# A nanobody against a DNA methylase

The target, a DNA methylase or possibly one domain of it: MKRSPLFSEELGIALGRRNDREYFKWFLASLLFGARISATIAVHTYQAFARHHLLRPRRILDAGWDYLVNPIMREGGYVRYDGRKSTQVLRDCQFLLSEYRGSLSRLHERATDEEDLEAKLLAFYGVGPVTTNIFLRELRPCWAKADPEPLPMVLEAARAVGLDMDAFERKSVAFARIEAGLIRLHKEVR

The starting nanobody, numbered sequentially like the target: QVQLVESGGGLVQAGGSLRLSCAASGSSSIINNAGWYRQAPGKQRDFLAVIFSDGEIPYADSVKGRFTISRDNAKNTAYLQMNSLKVEDTAVYYCAAKFRGYSSWNYWGQGTQVTVSS

Predicted structure:
Amino acid sequence: MKRSPLFSEELGIALGRRNDREYFKWFLASLLFGARISATIAVHTYQAFARHHLLRPRRILDAGWDYLVNPIMREGGYVRYDGRKSTQVLRDCQFLLSEYRGSLSRLHERATDEEDLEAKLLAFYGVGPVTTNIFLRELRPCWAKADPEPLPMVLEAARAVGLDMDAFERKSVAFARIEAGLIRLHKEVR
Amino acid sequence: QVQLVESGGGLVQAGGSLRLSCAASGSSSIINNAGWYRQAPGKQRDFLAVIFSDGEIPYADSVKGRFTISRDNAKNTAYLQMNSLKVEDTAVYYCAAKFRGYSSWNYWGQGTQVTVSS
Repeated sequence: MKRSPLFSEELGIALGRRNDREYFKWFLASLLFGARISATIAVHTYQAFARHHLLRPRRILDAGWDYLVNPIMREGGYVRYDGRKSTQVLRDCQFLLSEYRGSLSRLHERATDEEDLEAKLLAFYGVGPVTTNIFLRELRPCWAKADPEPLPMVLEAARAVGLDMDAFERKSVAFARIEAGLIRLHKEVR
Repeated sequence: QVQLVESGGGLVQAGGSLRLSCAASGSSSIINNAGWYRQAPGKQRDFLAVIFSDGEIPYADSVKGRFTISRDNAKNTAYLQMNSLKVEDTAVYYCAAKFRGYSSWNYWGQGTQVTVSS
């Protein structure tokens, strides 16, 4: 578990580079994972964005709603609520550009503390606690204020395998990898 | 107000070529993004190609290497050059445009029939 890949790494997203390009890729992926769809559809849909070079807010806005629905969502297999998701992605790209000049680093810098960081993410259209948790938990090593509470399912999975999560620094890469591994373990058992 | 008018469809033998045109009328606005889709009877509308304002031109795998999208901004017109046509290319071909200031593709043509005979 200490060497489990991050979910961001499985998508080819390098959060360790600490730049806005990689942060936005992970934010886009988190919007897809936060939906009521399978993880497989979320991955395939992110890969469609990547293949079409739609990994920057302005490029996504320029592509427009119809292109996001077809071919992007269609290529991902995202056929239910594809219009609603495309609207969310566009509104959130516009919000990021308008409020933060397209920079998630700027969003983080403006946050006063961990609670305010979560509140700023919740201000995005259709972004709730689930998407906020997905986004922040892999930023633990990169963002000083990114320290979301581990999900109850993570703590349960840790107890089930006798793993003491308190033995690891919460802001470390190791903690983030263990958390990712426990999420995968929980999905395999359930 | 704004209308997209496709032209250049028709009957062609397999292996042949056609050039479709999509002209915007009723507006001084310049097409920001132009795209081509097609729909065969009883099938879903398929993406073919888009030319974006920044010059990127994604193609569907089924037409890559055979079809070429282009545009002429002075004429506010987009084109689809279709080579090595196959019977399975038989469909109604639609152009669509996204104009500046819109979040969606706000104009679609009426469609032009392309029929490829064996």

All structures and binding effects here came from computational prediction, and none from a laboratory test.

## CDR2 and the surface around target R59

The first mutant, F52L with D54N, was predicted to lower affinity sharply. In the starting design, our reference, binder F52 lay against target A63 and Y67, and binder D54 formed a salt bridge with target R59. The mutant removed both the ring and the charge and could not be placed reliably, so their effects could not be separated.

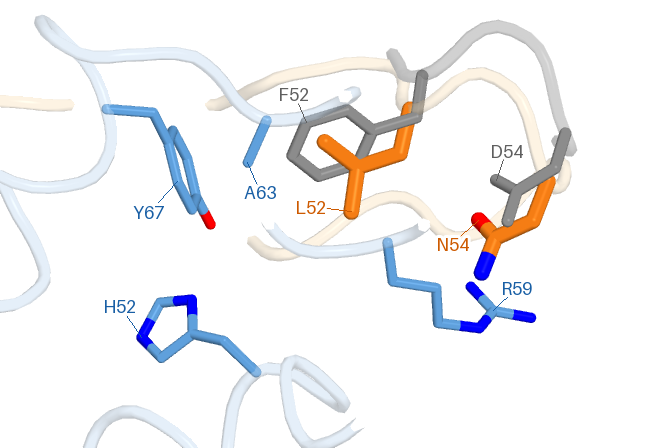
F52L and D54N overlaid on the earlier pose near target H52, R59, A63 and Y67, with old side chains gray, new ones orange and target residues blue. Dashes in these pictures mark polar contacts in a single prediction; some don't hold up in repeat predictions, and the text doesn't count them.

The short version for F52R: much worse predicted binding. No dependable complex emerged. In this background, a flexible cation apparently could not make up for losing the ring's contact with target A63 and Y67.

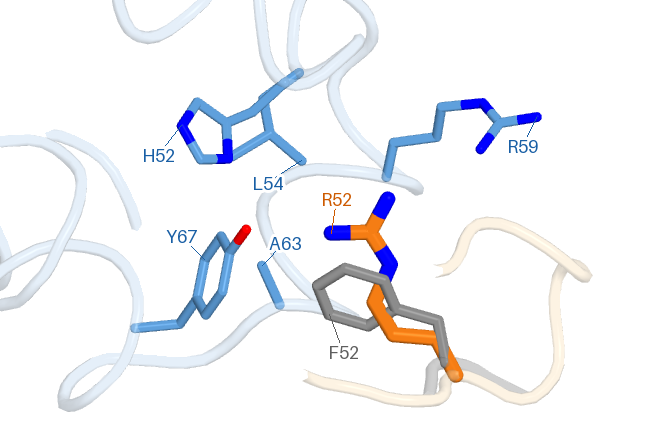
F52R overlaid on the earlier pose near target H52, R59, A63 and Y67.

Against the target, E56R with K98L made for a far worse predicted binder. Binder E56 had hydrogen-bonded to target H53, while K98 in CDR3 rested against target D62, A63 and G64. The new pose was uncertain, but an arginine near target R59 and the loss of a lysine near target D62 could each have been electrostatically costly.

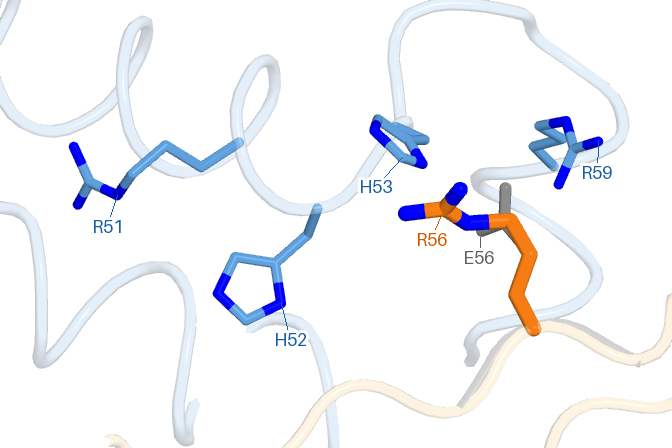
E56R overlaid on the earlier pose near target H52, H53 and R59.

The mutant combining N32R, E56D and G101P was predicted to raise affinity greatly, and became the reference. Binder position 32 in CDR1, previously without a stable partner, now formed a salt bridge with target D62. Binder D56 kept the hydrogen bond to target H53 and added a salt bridge to R59. The new proline only grazed target D62, though it may have stiffened CDR3.

Elsewhere, binder F47 and P58 reached target H52, while K98 drew away from target A63 and G64. Better charge pairing was a plausible explanation, but no single mutation could take the credit.

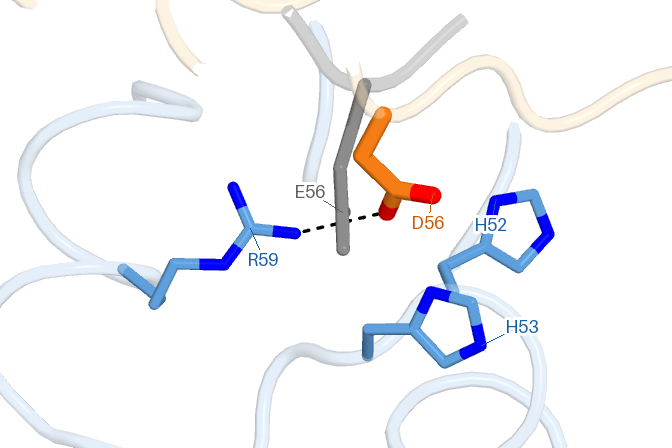
E56D beside target H52, H53 and R59.

## Binder positions 98 and 52, near target D62 and A63

The short version for K98G: a large predicted loss of binding. In the reference, the binder's lysine hydrogen-bonded to the backbone of target D62, and glycine made no lasting contact. Binder S104 and W105 also lost their hold on target W65, suggesting that the lysine helped seat the whole loop.

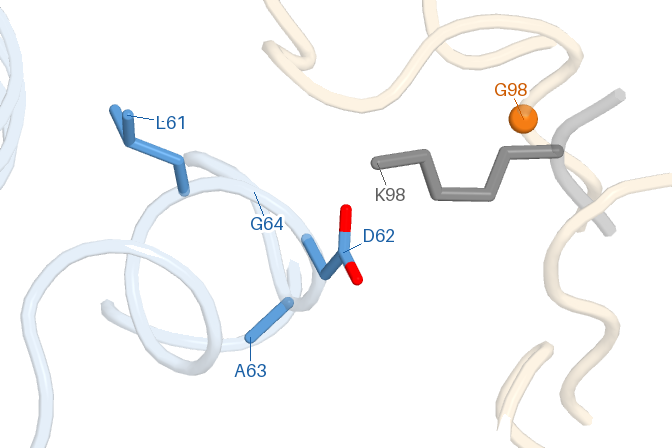
K98G beside target L61, D62, A63 and G64.

F52Q made for a much weaker binder in the prediction. Glutamine offered a polar amide where the ring had met target A63 and Y67, and the complex had no trustworthy pose. It presumably supplied nothing to replace that packing.

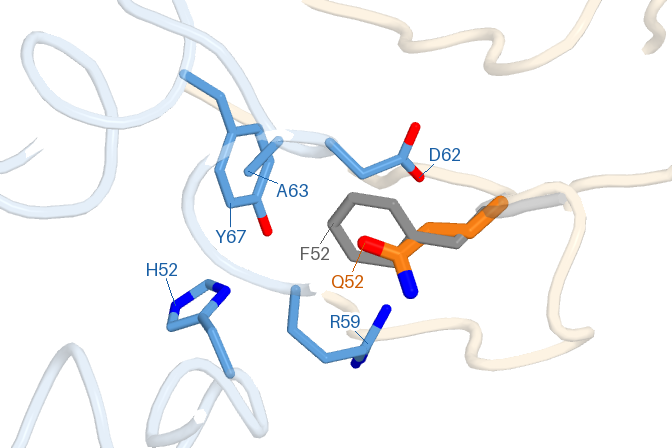
F52Q overlaid on the earlier pose near target R59, A63 and Y67.

Pairing F52Q with S104H was predicted to reduce affinity severely. Binder S104 had made main-chain hydrogen bonds with the backbone of target W65 and D66. The pose was again unresolved, and since F52Q alone had already done that, little could be learned about the histidine.

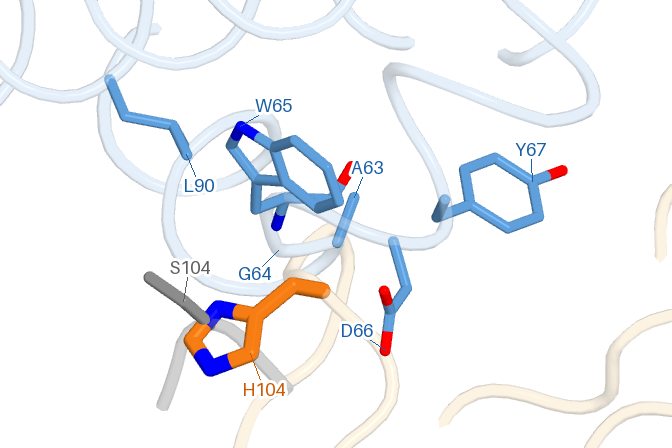
S104H overlaid on the earlier pose near target G64, W65, D66 and Y67.

For F52W, Y102W and S104R together, the short version was much poorer computed binding. Binder W52 still covered target A63 and Y67. Binder W102 traded side-chain contact with target D62 for contact with Q94 and a backbone bond to L61. Binder R104 formed a salt bridge with target D66 but gave up the serine's backbone pairing.

Meanwhile, binder R32 lost its salt bridge to target D62, and N33 its bond to that residue's backbone. The bulkier side chains may have shifted the loops, winning new contacts at the expense of more useful ones.

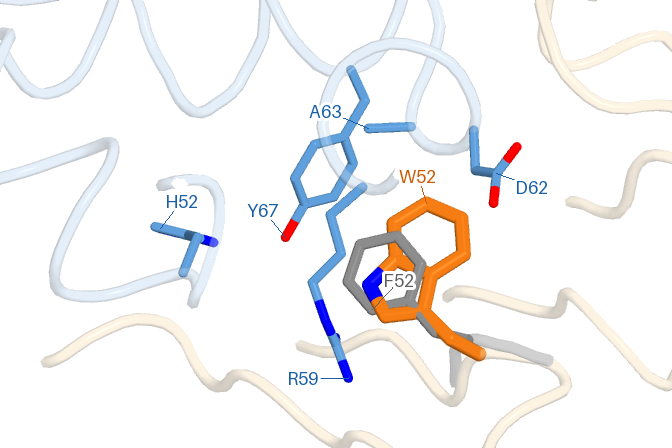
F52W beside target H52, R59, A63 and Y67.

## CDR3 along target W65 and D66, with CDR1 and CDR2

Against the target, W105F made for a better predicted binder and was carried forward. The binder's tryptophan had leaned on target W65, whereas phenylalanine reached both W65 and D66. The smaller ring probably fitted this surface more closely, enough to outweigh a lost hydrogen bond between framework Q44 and target R74.

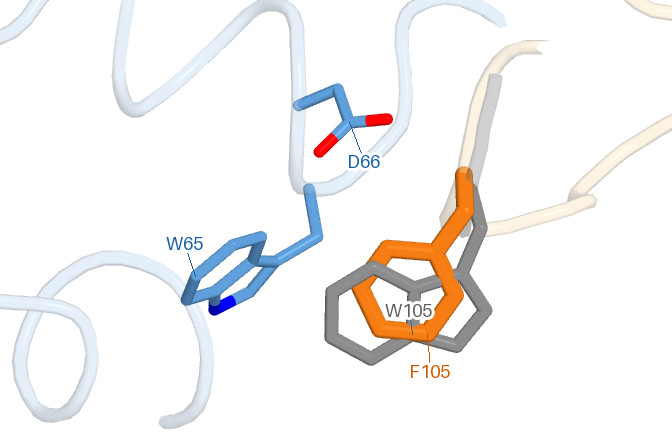
W105F beside target W65 and D66.

D56A with N106Q was predicted to leave affinity about the same, and the reference was retained. Binder A56 still touched target H53 but lost the hydrogen bond to it and the salt bridge to R59. Binder Q106 met target D66 as asparagine had, through packing and a backbone bond. Unless the glutamine compensated, the aspartate's polar contacts were apparently worth little here.

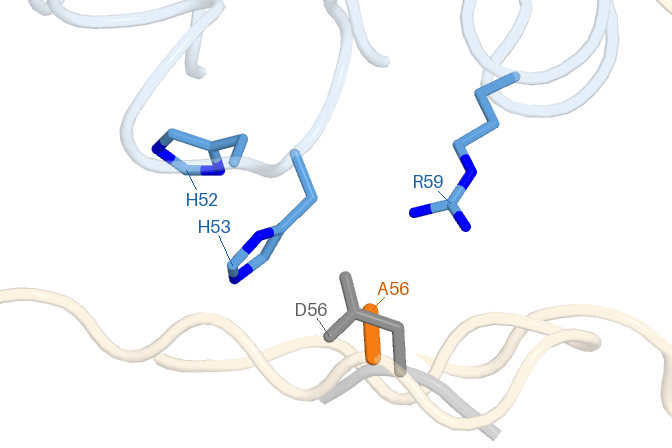
D56A beside target H52, H53 and R59.

The short version for K98R with S104R: binding was predicted to be far weaker. Arginine preserved the charge at binder position 98, yet no convincing pose remained. The larger side chains may have disturbed the lysine's bond to the backbone of target D62, the serine's pairing with target W65 and D66, or both.

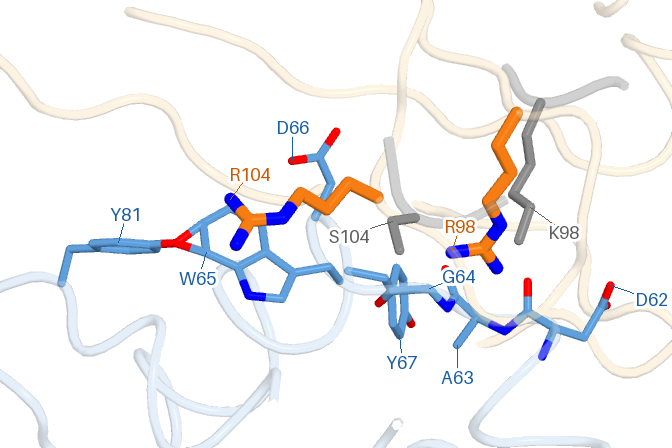
K98R and S104R overlaid on the earlier pose near target D62, W65 and D66.

N33R, S104T and F105R together made for a far poorer predicted binder. Binder N33 had hydrogen-bonded to both the side chain and backbone of target D62, while S104 and F105 lined target W65 and D66. Arginines might seem to suit those aspartates, but the model found no reliable arrangement, perhaps because shape mattered as much as charge.

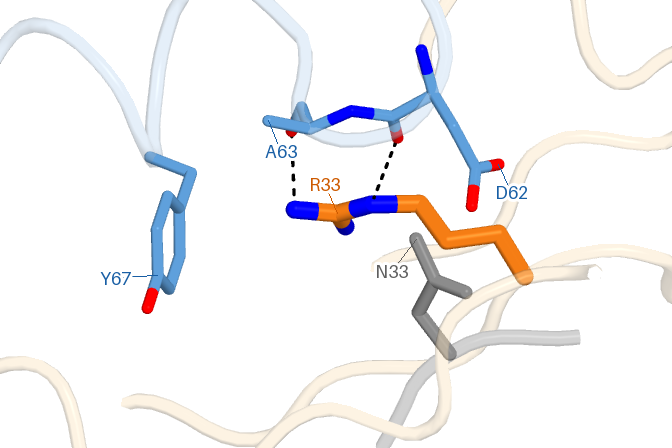
N33R beside target D62, A63 and Y67.

## CDR2 at target H52 and H53, and the CDR3 serines

F52R with P58V was predicted to enhance affinity, and the pair entered the reference. Binder R52 exchanged the ring's packing on target R59, A63 and Y67 for hydrogen bonds to Y67 and the backbone of H52, despite lying near the positive R59. Binder V58 touched target H53 as well as H52, and K98 gained a bond to the backbone of target A63.

F52R alone had been predicted to do badly in the starting design. Replacing the proline may have let CDR2 accommodate the arginine, but the intervening mutations could also have mattered, and P58V was never tried alone.

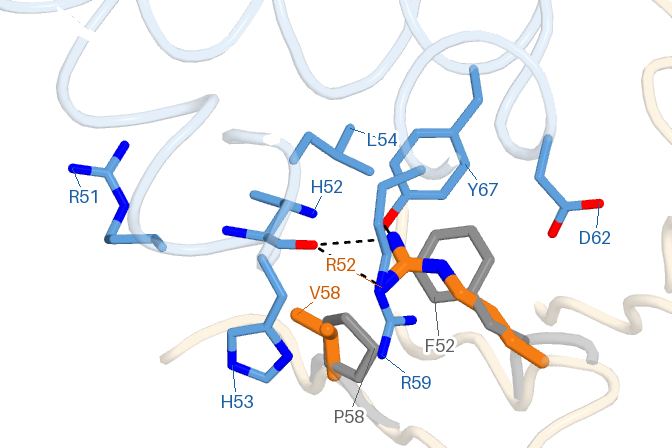
F52R and P58V beside target H52, H53, R59 and Y67.

For R52K, D56E and S104P, the short version was a steep drop in expected binding. No pose could be trusted. Lysine lacked the branched hydrogen-bonding group with which binder R52 bridged target H52 and Y67, and glutamate lengthened the side chain facing target R59. Proline, having no backbone NH, may also have broken the pairing with target W65 and D66.

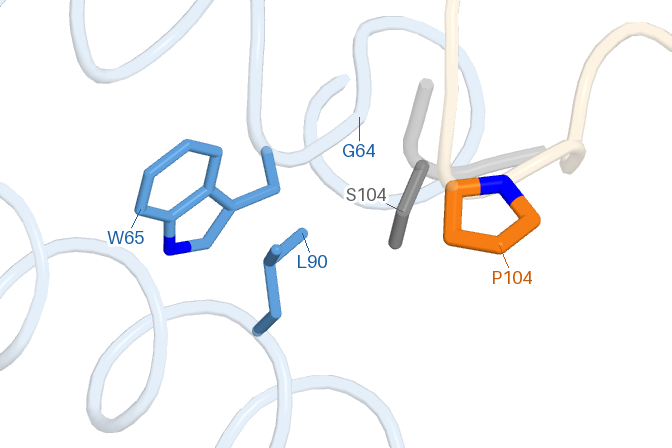
S104P overlaid on the earlier pose near target G64, W65 and L90.

Against the target, S103L, S104E and F105K made for a much worse modelled binder. Binder S103 had only skimmed target L61 through G64, but its neighbors held W65 and D66. With no clear pose, crowding, a new acid near target D66 and loss of the binder's ring all remained possible causes.

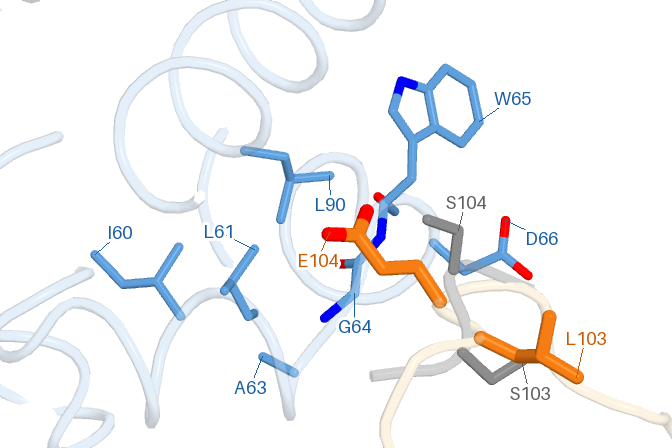
S103L and S104E overlaid on the earlier pose near target L61, G64, W65 and D66.

D56L with S103T was predicted to lower affinity substantially. Binder L56 kept only packing against target H53, and T103 brushed target L61 and G64. Binder R52 lost its bond to target Y67, V58 its contact with H53, and K98 its bond to A63. Since alanine had been tolerated at 56 in an earlier background, these wider shifts seemed a likelier cause than the missing salt bridge alone.

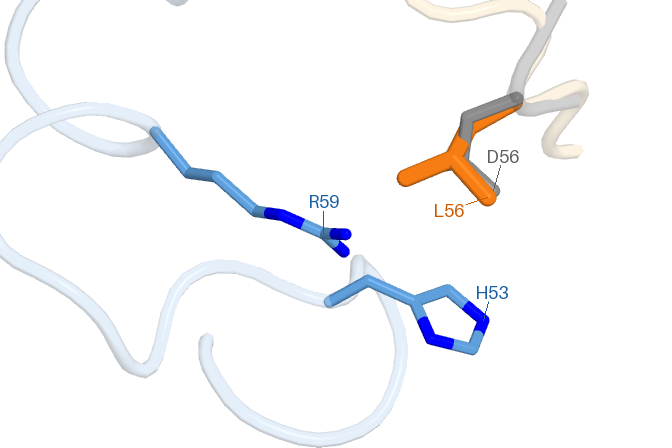
D56L beside target H53 and R59.

## What the target wants from a binder

The best design carried N32R, F52R, E56D, P58V, G101P and W105F. It had a confidently modelled interface and was predicted to bind far better than the starting nanobody.

Its sequence: QVQLVESGGGLVQAGGSLRLSCAASGSSSIIRNAGWYRQAPGKQRDFLAVIRSDGDIVYADSVKGRFTISRDNAKNTAYLQMNSLKVEDTAVYYCAAKFRPYSSFNYWGQGTQVTVSS

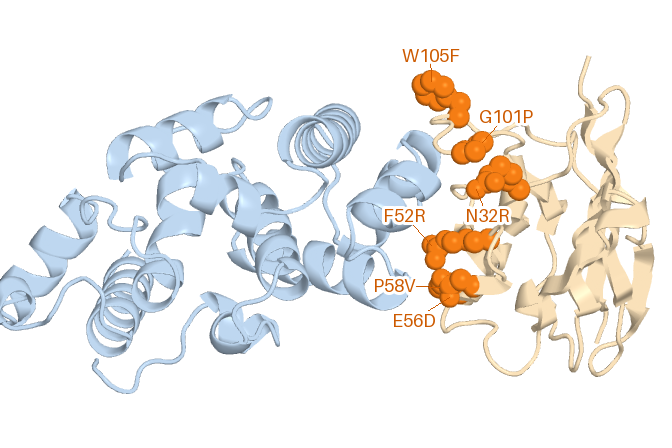
The final complex, with the target pale blue, the binder pale orange and the side chains that differ from the start as orange spheres.

The predictions favored surrounding target D62 with binder R32, N33 and K98, the lysine having the clearest individual support. Along target W65 and D66, they favored serine at binder position 104 for backbone pairing and phenylalanine over tryptophan at 105. Every mutant that replaced S104 fared badly, although each carried other mutations.

In CDR2, the favored arrangement put binder D54 and D56 near target R59, with D56 apparently the less demanding about charge, and V58 against target H52 and H53. Position 52 depended on context: phenylalanine served for packing, while arginine was favored only alongside V58 in the evolved background. Framework Y37, R45, D46 and F47 held the target's Y67, N70, P71 and R74, but were never varied.

The predictions argued against removing K98, putting glutamine at 52, or loading CDR3 with bulkier or newly charged side chains. An added salt bridge was no guarantee of improvement when the existing hydrogen bonds around target D62, W65 and D66 were lost along the way.